The target was a glutaredoxin domain-containing protein from Caryophyllales.

Target sequence: MDTLRPLVDEKPVVIFSRNNSDPVSHSMKQLFTSYGANPVVYELNQLPNRQEVENALDQVAVQTPSVPAIFIGGNFIGGANDVIGLQVRGELVQKLIDARAIWFWNRNQ

Starting minibinder sequence: SERERERAAMKATVRELFASAEDEIKEVPADVRQAAKEQIMALLMSPEERLAAMRRFKEHAERFNPRRADSFRRAEEYYERN

The predicted pose of the binder on its target:
């Protein structure tokens, strides 16, 4: 987690992607942007410490590590499926508000 | 256009994600799952279509769920500028 901390704390929404061609990562970036957030995307293939970051992500993602790996408010959310889960359960907007990523949505929706 | 193809690809990706996320969402009622999917799809529309969808959601909510109408009104204002 020490390796990830400065990266995941930089913005309220942080996405790790393999590269800029990944359609799932692109869809997640656009989803958060459309909610009014300003996600930062780290492309693993462009990081100078790629292996160290990948190893840290593997430790956080107890099961199969996947990209995109998504953090909200410095907390690991998981992959795109986990974001979909939050949306369906009505929890995604609240997490974005709590992380100060967005503010115009009503939190009691 | 390229923008239209990109949006279509994003929508297809989201449909696949809902299918693959079944274990995470299967206990949620089907109508709630469908509404969540439609909200995401609306967010991925063109700027013009997204604004129009937010207005329709606002008008519907004003009749049936006034608390939610305010959120769609604020979303409408945001998307008018962006």
């Amino acid at each position: 987690m020490d390796t990830l901390r400065p990266l995941v704390d930089e913005k309220p929404v942080v996405i790790f992607s393999r590269n800029n061609s990944d359609p799932v990562s692109h869809s997640m970036k656009q989803l958060f942007t459309s909610y009014g957030a300003n996600p930062v995307v780290y492309e693993l293939n462009q990081l100078p410490n790629r292996q160290e970051v990948e190893n840290a992500l593997d430790q956080v993602a107890v099961q199969t590590p996947s990209v995109p790996a998504i953090f909200i408010g410095g907390n690991f959310i998981g992959g795109a499926n986990d974001v979909i889960g939050l949306q369906v359960r009505g929890e995604l907007v609240q997490k974005l508000i709590d992380a100060r990523a967005i503010w115009f949505w009503n939190r009691n929706q | 256009s390229e923008r239209e193809r990109e949006r279509a690809a994003m929508k297809a990706t989201v449909r696949e994600l809902f299918a693959s996320a079944e274990d995470e969402i299967k206990e949620v009622p089907a109508d709630v799952r469908q509404a969540a999917k439609e909200q995401i799809m609306a967010l991925l529309m063109s700027p013009e279509e997204r604004l129009a969808a937010m207005r329709r959601f606002k008008e519907h909510a004003e009749r049936f769920n006034p608390r939610r109408a305010d959120s769609f009104r604020r979303a409408e204002e945001y998307y008018e500028r962006n």

All structures and outcomes below were computed, and none was confirmed by experiment.

In trial 1, R67E left predicted binding essentially unchanged, and the starting design remained the incumbent. This binder loop residue only grazed target N106 as either arginine or glutamate, which probably explains why reversing its charge mattered little.

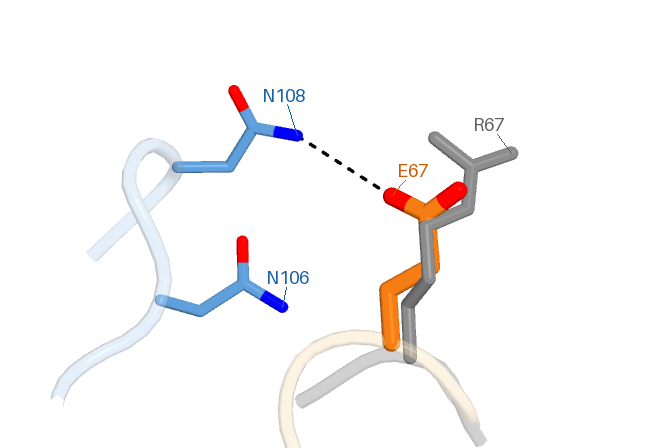
R67E near target N106 and N108, with the old side chain in gray, the new one in orange and target residues in blue. Only one of the repeated predictions is pictured each time, with dashes for its possible hydrogen bonds; some don't hold up in repeat predictions, and the text doesn't count them.

Trial 2, A21L/E24M/R50G, gave a far poorer predicted binder. Binder A21 had rested against target N81 and I84, E24 had lain near the like-charged target D82, and R50 had skimmed target S34. The variant could not be placed reliably. Crowding at position 21 is plausible, but no substitution was isolated.

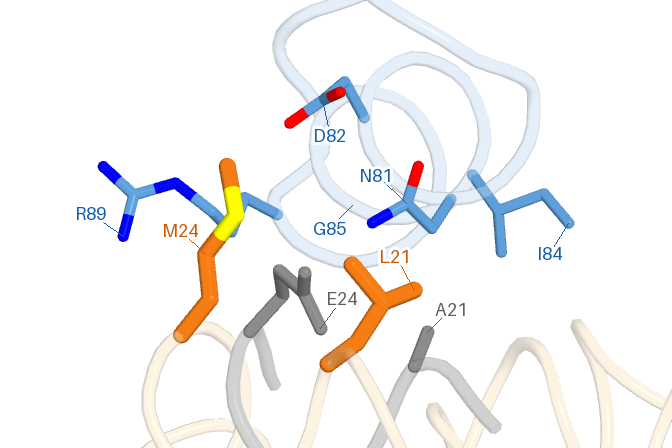
A21L and E24M with target N81, D82, I84, G85 and R89.

In trial 3, E6Y/I25R/L43H also produced a far poorer predicted binder. In the incumbent, E6 hydrogen-bonded to target H26, I25 met target V88, and L43 lay against target S34 and Y35. Replacing aliphatic side chains with charged or polar ones may have spoiled the packing, although the variant's complex was too uncertain to show this.

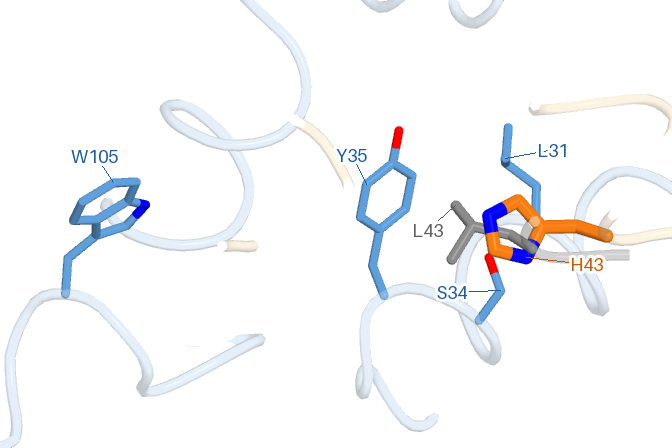
L43H with target L31, S34, Y35 and W105.

The A36R/I40E/Y78M variant of trial 4 was a far poorer predicted binder, with no dependable binding mode. Binder A36 had contacted target Q87 and V88, I40 target L31 and Q87, and Y78 target G36 and F104. A carboxylate beside the nonpolar target L31 could be costly, but its effect was not separated from the others.

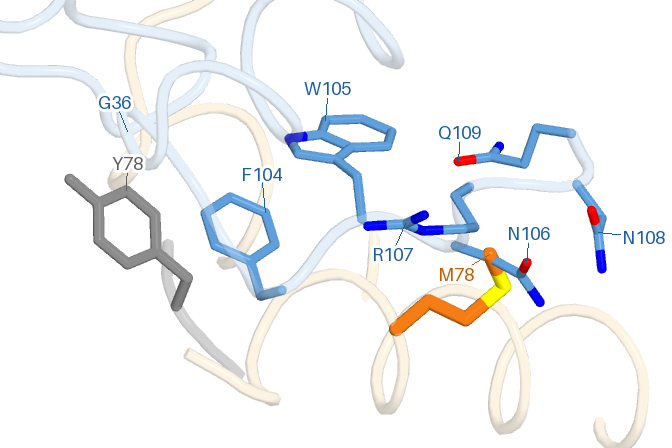
Y78M, overlaid on the incumbent's pose, with target G36 and F104 through Q109.

Trial 5 tested F18W, which was neither a better nor a poorer predicted binder and was not retained. From the binder's first helix, either ring covered target I84 and V88. Binder L17 and A21 lost contact with target I84 while binder L43 reached target L31, suggesting that the larger ring merely redistributed the packing.

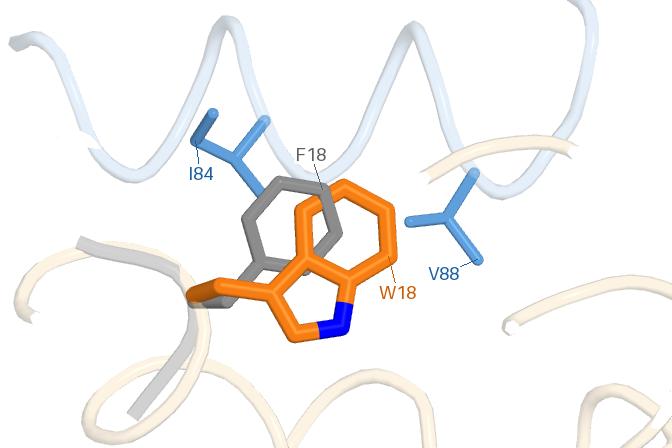
F18W with target I84 and V88.

In trial 6, A21W yielded a far poorer predicted binder. The alanine, in the first helix, had fitted against target N81 and I84, whereas tryptophan left no trustworthy model of the complex. Together with the leucine of trial 2, this suggested that the helix approaches the target too closely here for a bulky side chain.

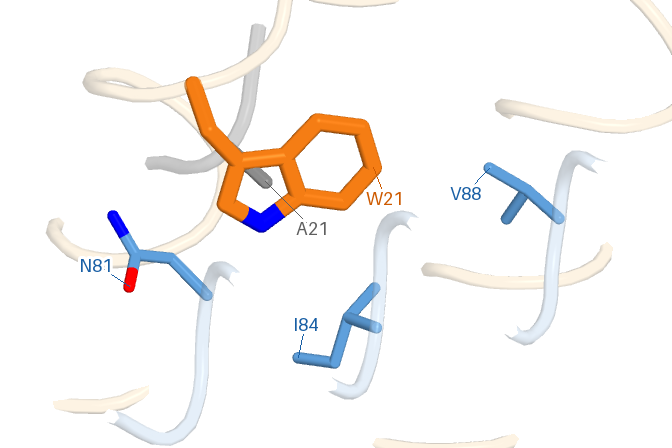
A21W with target N81, I84 and V88.

Trial 7 examined A36R alone and gave a poorer predicted binder. In the second helix, arginine kept the contacts with target Q87 and V88 and added backbone-mediated hydrogen bonds to both. However, binder R74 and Y78 stopped packing against target F104, and binder S71 lost its hydrogen bond to target N106. These losses in the fourth helix may have outweighed the local gain.

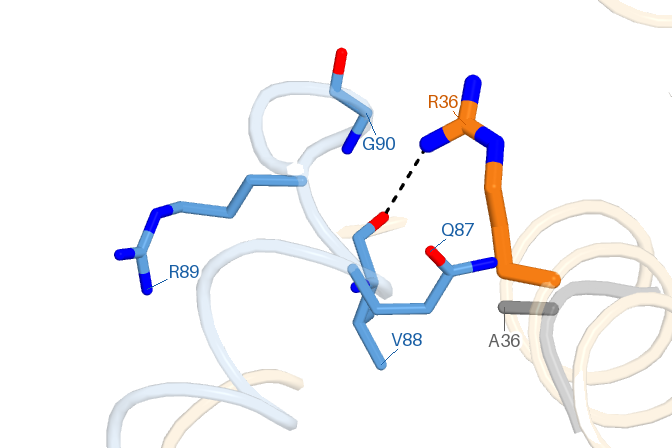
A36R with target Q87, V88, R89 and G90.

With L17Y, trial 8 produced a far poorer predicted binder. The first-helix leucine had occupied a nonpolar patch formed by target V24, A80 and I84. The variant had no reliable placement, perhaps because this patch could not accommodate a longer, rigid side chain ending in a hydroxyl.

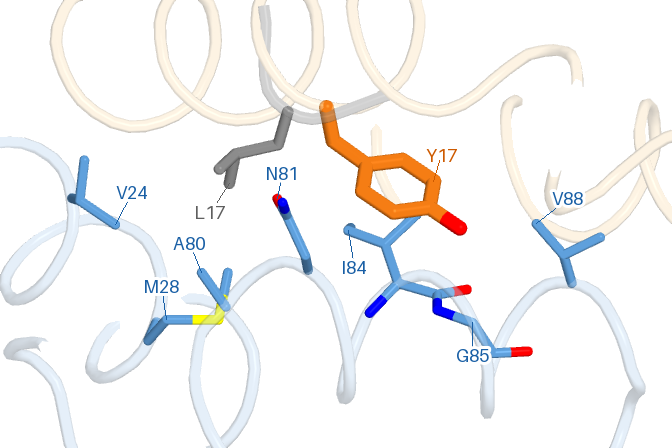
L17Y, overlaid on the incumbent's pose, with target residues including V24, M28, A80 and I84.

In trial 9, E27D/M54F/D70N gave a far better predicted binder, which became the incumbent. None of the original residues had contacted the target consistently. Now D27, in a binder loop, formed a salt bridge with target R89, and F54, in the third helix, lay against target W105; binder N70 remained unengaged. Charge pairing and aromatic packing were both plausible contributors, but the trial could not apportion the gain.

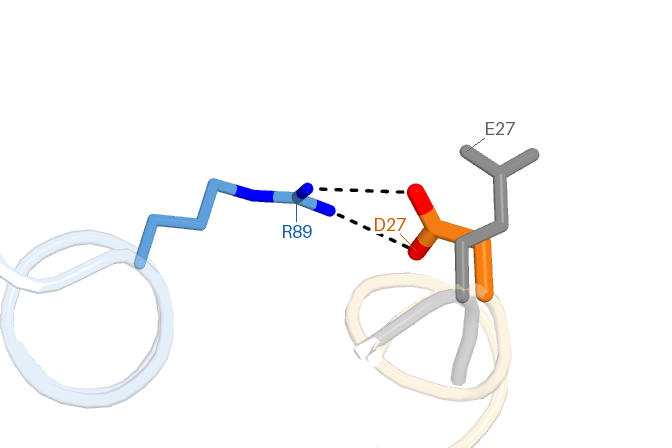
E27D with target R89.

Trial 10, F64Y, gave a predicted binder comparable to the new incumbent and was not carried forward. Neither ring at this third-helix position engaged the target steadily, so the added hydroxyl apparently had little to act on.

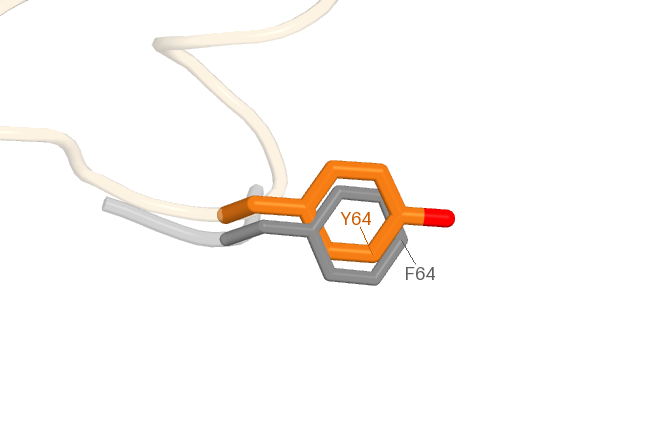
F64Y, with no target residue close enough to be drawn.

In trial 11, L17S/L43D/A75L resulted in a far poorer predicted binder whose position on the target was uncertain. Binder L17 had covered target V24, A80 and I84, L43 had met target L31, S34 and Y35, and A75 had touched target W105. Exchanging both leucines for polar residues probably removed useful hydrophobic surface, though added bulk at position 75 may also have contributed.

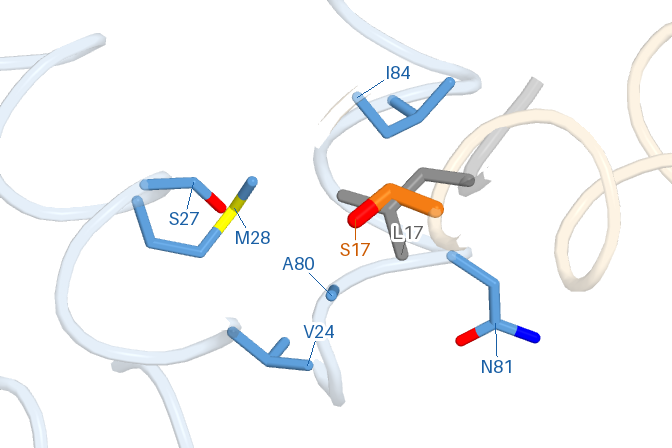
L17S with target residues including V24, A80 and I84.

The F54I variant of trial 12 was a poorer predicted binder. Isoleucine did not maintain the phenylalanine's contact with target W105. The binder's first helix also changed its contacts, with E6 and M10 leaving target H26 and E24 meeting target N81, so the decline could not be assigned to the local loss.

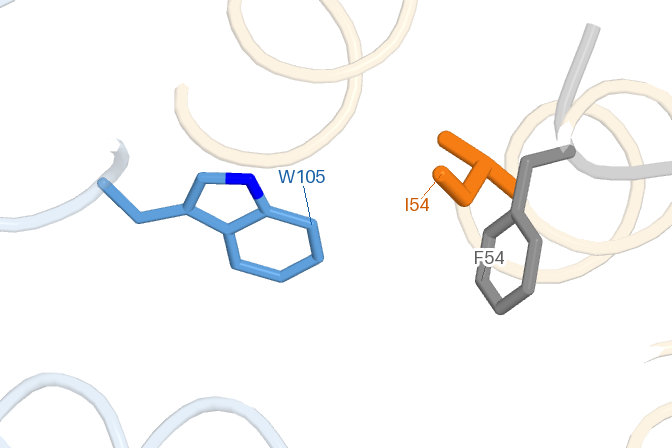
F54I with target W105, the incumbent overlaid on the variant's pose.

In trial 13, S20T made no appreciable difference to predicted binding and was not kept. The first-helix serine had hydrogen-bonded to target N81, which threonine only brushed. That bond therefore appeared dispensable.

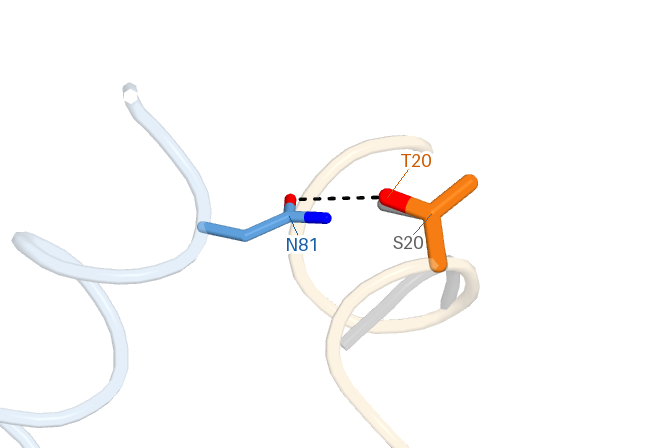
S20T with target N81.

Trial 14 combined E24D/V28E/F54V and gave a far poorer predicted binder. Binder D24 formed a salt bridge with target R89 but lay near the like-charged target D82, and binder D27 lost its own bridge to that arginine. Binder E28 kept the valine's contacts with target V88 and R89, while V54 lost target W105. Clustered acids may have competed for the same partner, although no substitution was isolated.

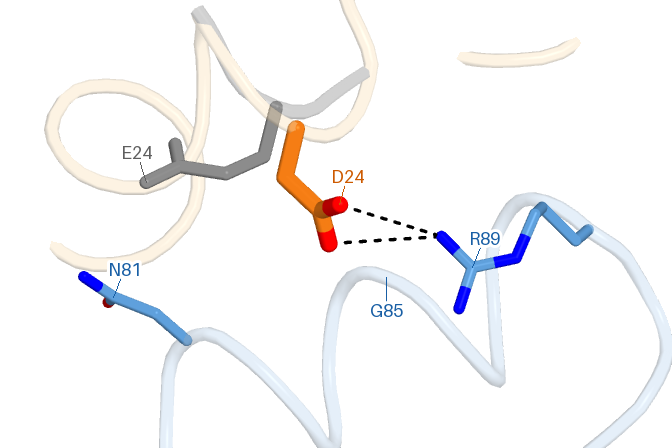
E24D with target N81, G85 and R89.

In trial 15, F54T gave a predicted binder on a par with the incumbent, which kept F54. Like isoleucine, threonine made no lasting contact with target W105, and binder E6 and M10 again left target H26. The aromatic contact thus seemed inessential, and the contacts did not explain why threonine fared better than isoleucine.

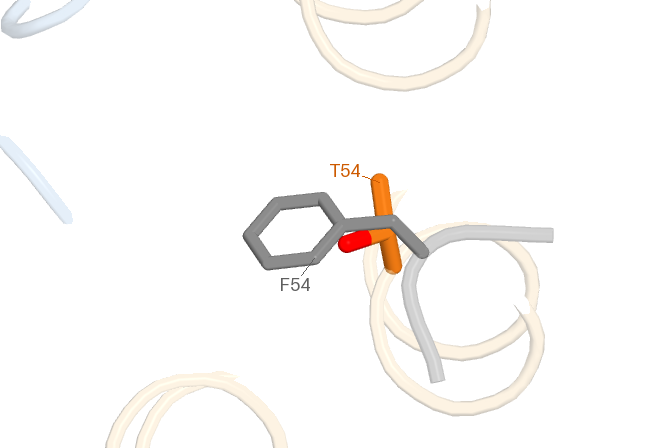
F54T, with the incumbent overlaid on the variant's pose and no target residue near enough to be drawn.

Trial 16 introduced M10F, producing a far better predicted binder that replaced the incumbent. In the first helix, phenylalanine met the same target residues as methionine: H26, S27 and Q30. A broad, rigid ring may cover this helical surface better than a flexible chain. Nearby, binder T13 moved from target V24 to P23, and binder S20 and E24 gained contacts with target N81, while the hydrogen bond from binder E6 to target H26 disappeared.

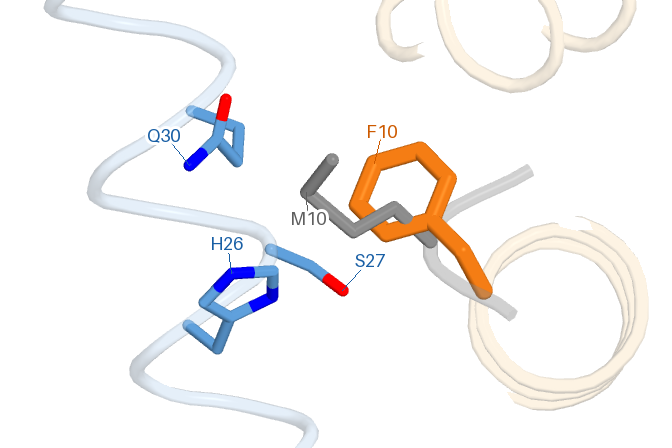
M10F with target H26, S27 and Q30.

In trial 17, E24Q/A36M/L43V was a poorer predicted binder than this incumbent. Binder Q24 replaced the charge conflict at target D82 with a hydrogen bond, and M36 added contact with target Q87. However, the shorter V43 retained target S34 without reaching target Q30 or L31, and binder F10 lost target H26. The lost packing may have outweighed the gains.

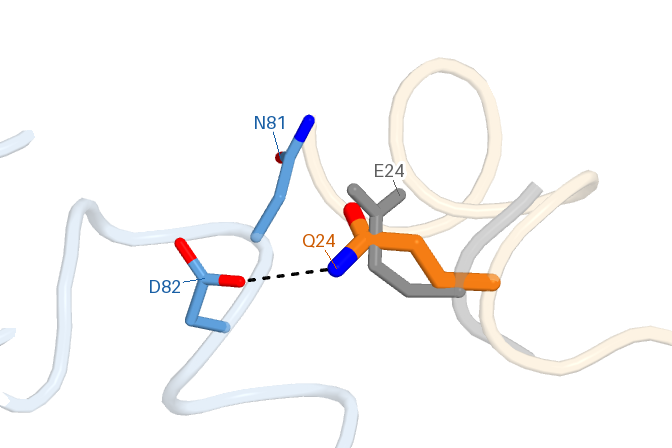
E24Q with target N81 and D82.

Trial 18, S20V/L43K/A75Y, yielded a far poorer predicted binder. Binder V20 lacked the serine's hydrogen bonds to target N81, and K43 gave up target Q30 and L31. In the fourth helix, Y75 added target F104 to the alanine's contacts with target Y35 and V93. The decline was consistent with a preference for leucine at position 43, without establishing it.

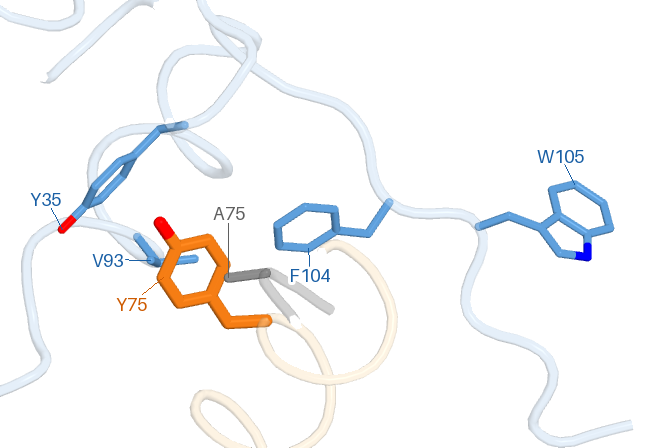
A75Y with target Y35, V93, F104 and W105.

In trial 19, S20H/L43H/S71Y likewise gave a far poorer predicted binder. Binder H20 scarcely reached target N81, and H43 hydrogen-bonded to the backbone of target S34 but lost target Q30 and L31. Where binder S71 had touched target V93 and Q94, tyrosine met target Y35, V93, I102 and F104. The binder shifted and its F10 left target H26 and S27, so the new contacts may have come at the expense of established ones.

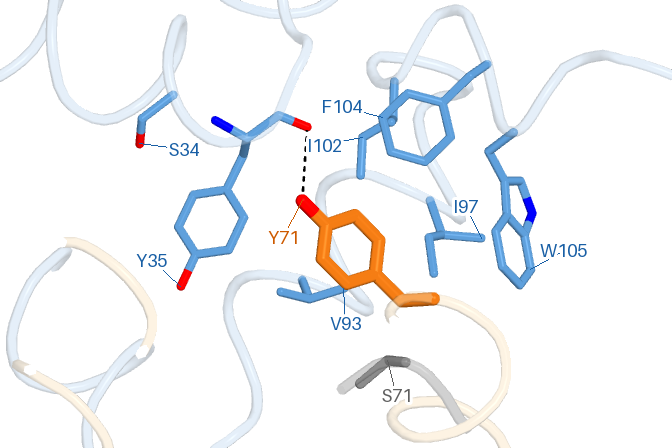
S71Y with target residues including Y35, V93, I102 and F104.

The best design overall was that of trial 16, which carried M10F/E27D/M54F/D70N and was a far better predicted binder than the start.

Final sequence: SERERERAAFKATVRELFASAEDEIKDVPADVRQAAKEQIMALLMSPEERLAAFRRFKEHAERFNPRRANSFRRAEEYYERN

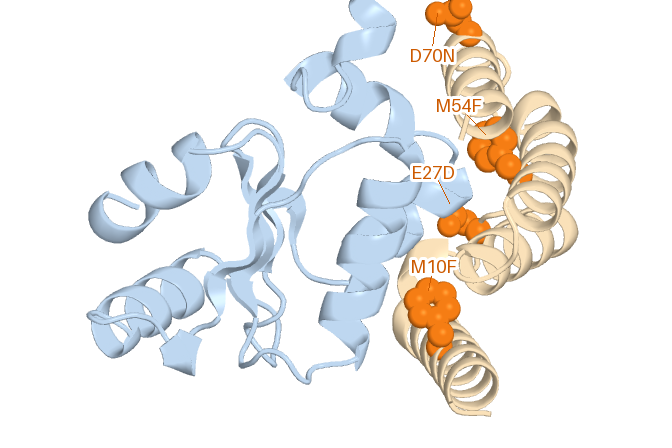
The final complex, with the target in pale blue, the binder in pale orange and side chains that differ from the start as orange spheres.

Against this target, the predictions favored closely fitted hydrophobic side chains on the binder's first two helices. These were phenylalanine at position 10 against target H26, S27 and Q30, leucine at 17 against target V24, an aromatic ring at 18 over target I84 and V88, and alanines at 21 and 36 facing target I84 and V88, respectively. Support for aliphatic I25 beside target V88, for I40 and L43 beside target L31, and for D27 pairing with target R89 came only from combined substitutions. In the confidently modelled final interface, binder R68 also paired with target E91, and binder Y78 and Y79 covered target S34 and Y35, although these contacts were not tested individually.

The predictions disfavored bulk at binder position 21, tyrosine at 17, arginine at 36 and isoleucine at 54, where threonine was nevertheless tolerated. Less certainly, they argued against replacing L43 or crowding further acids around target R89. Additional hydrogen bonds did not ensure a better predicted binder when packing was lost elsewhere.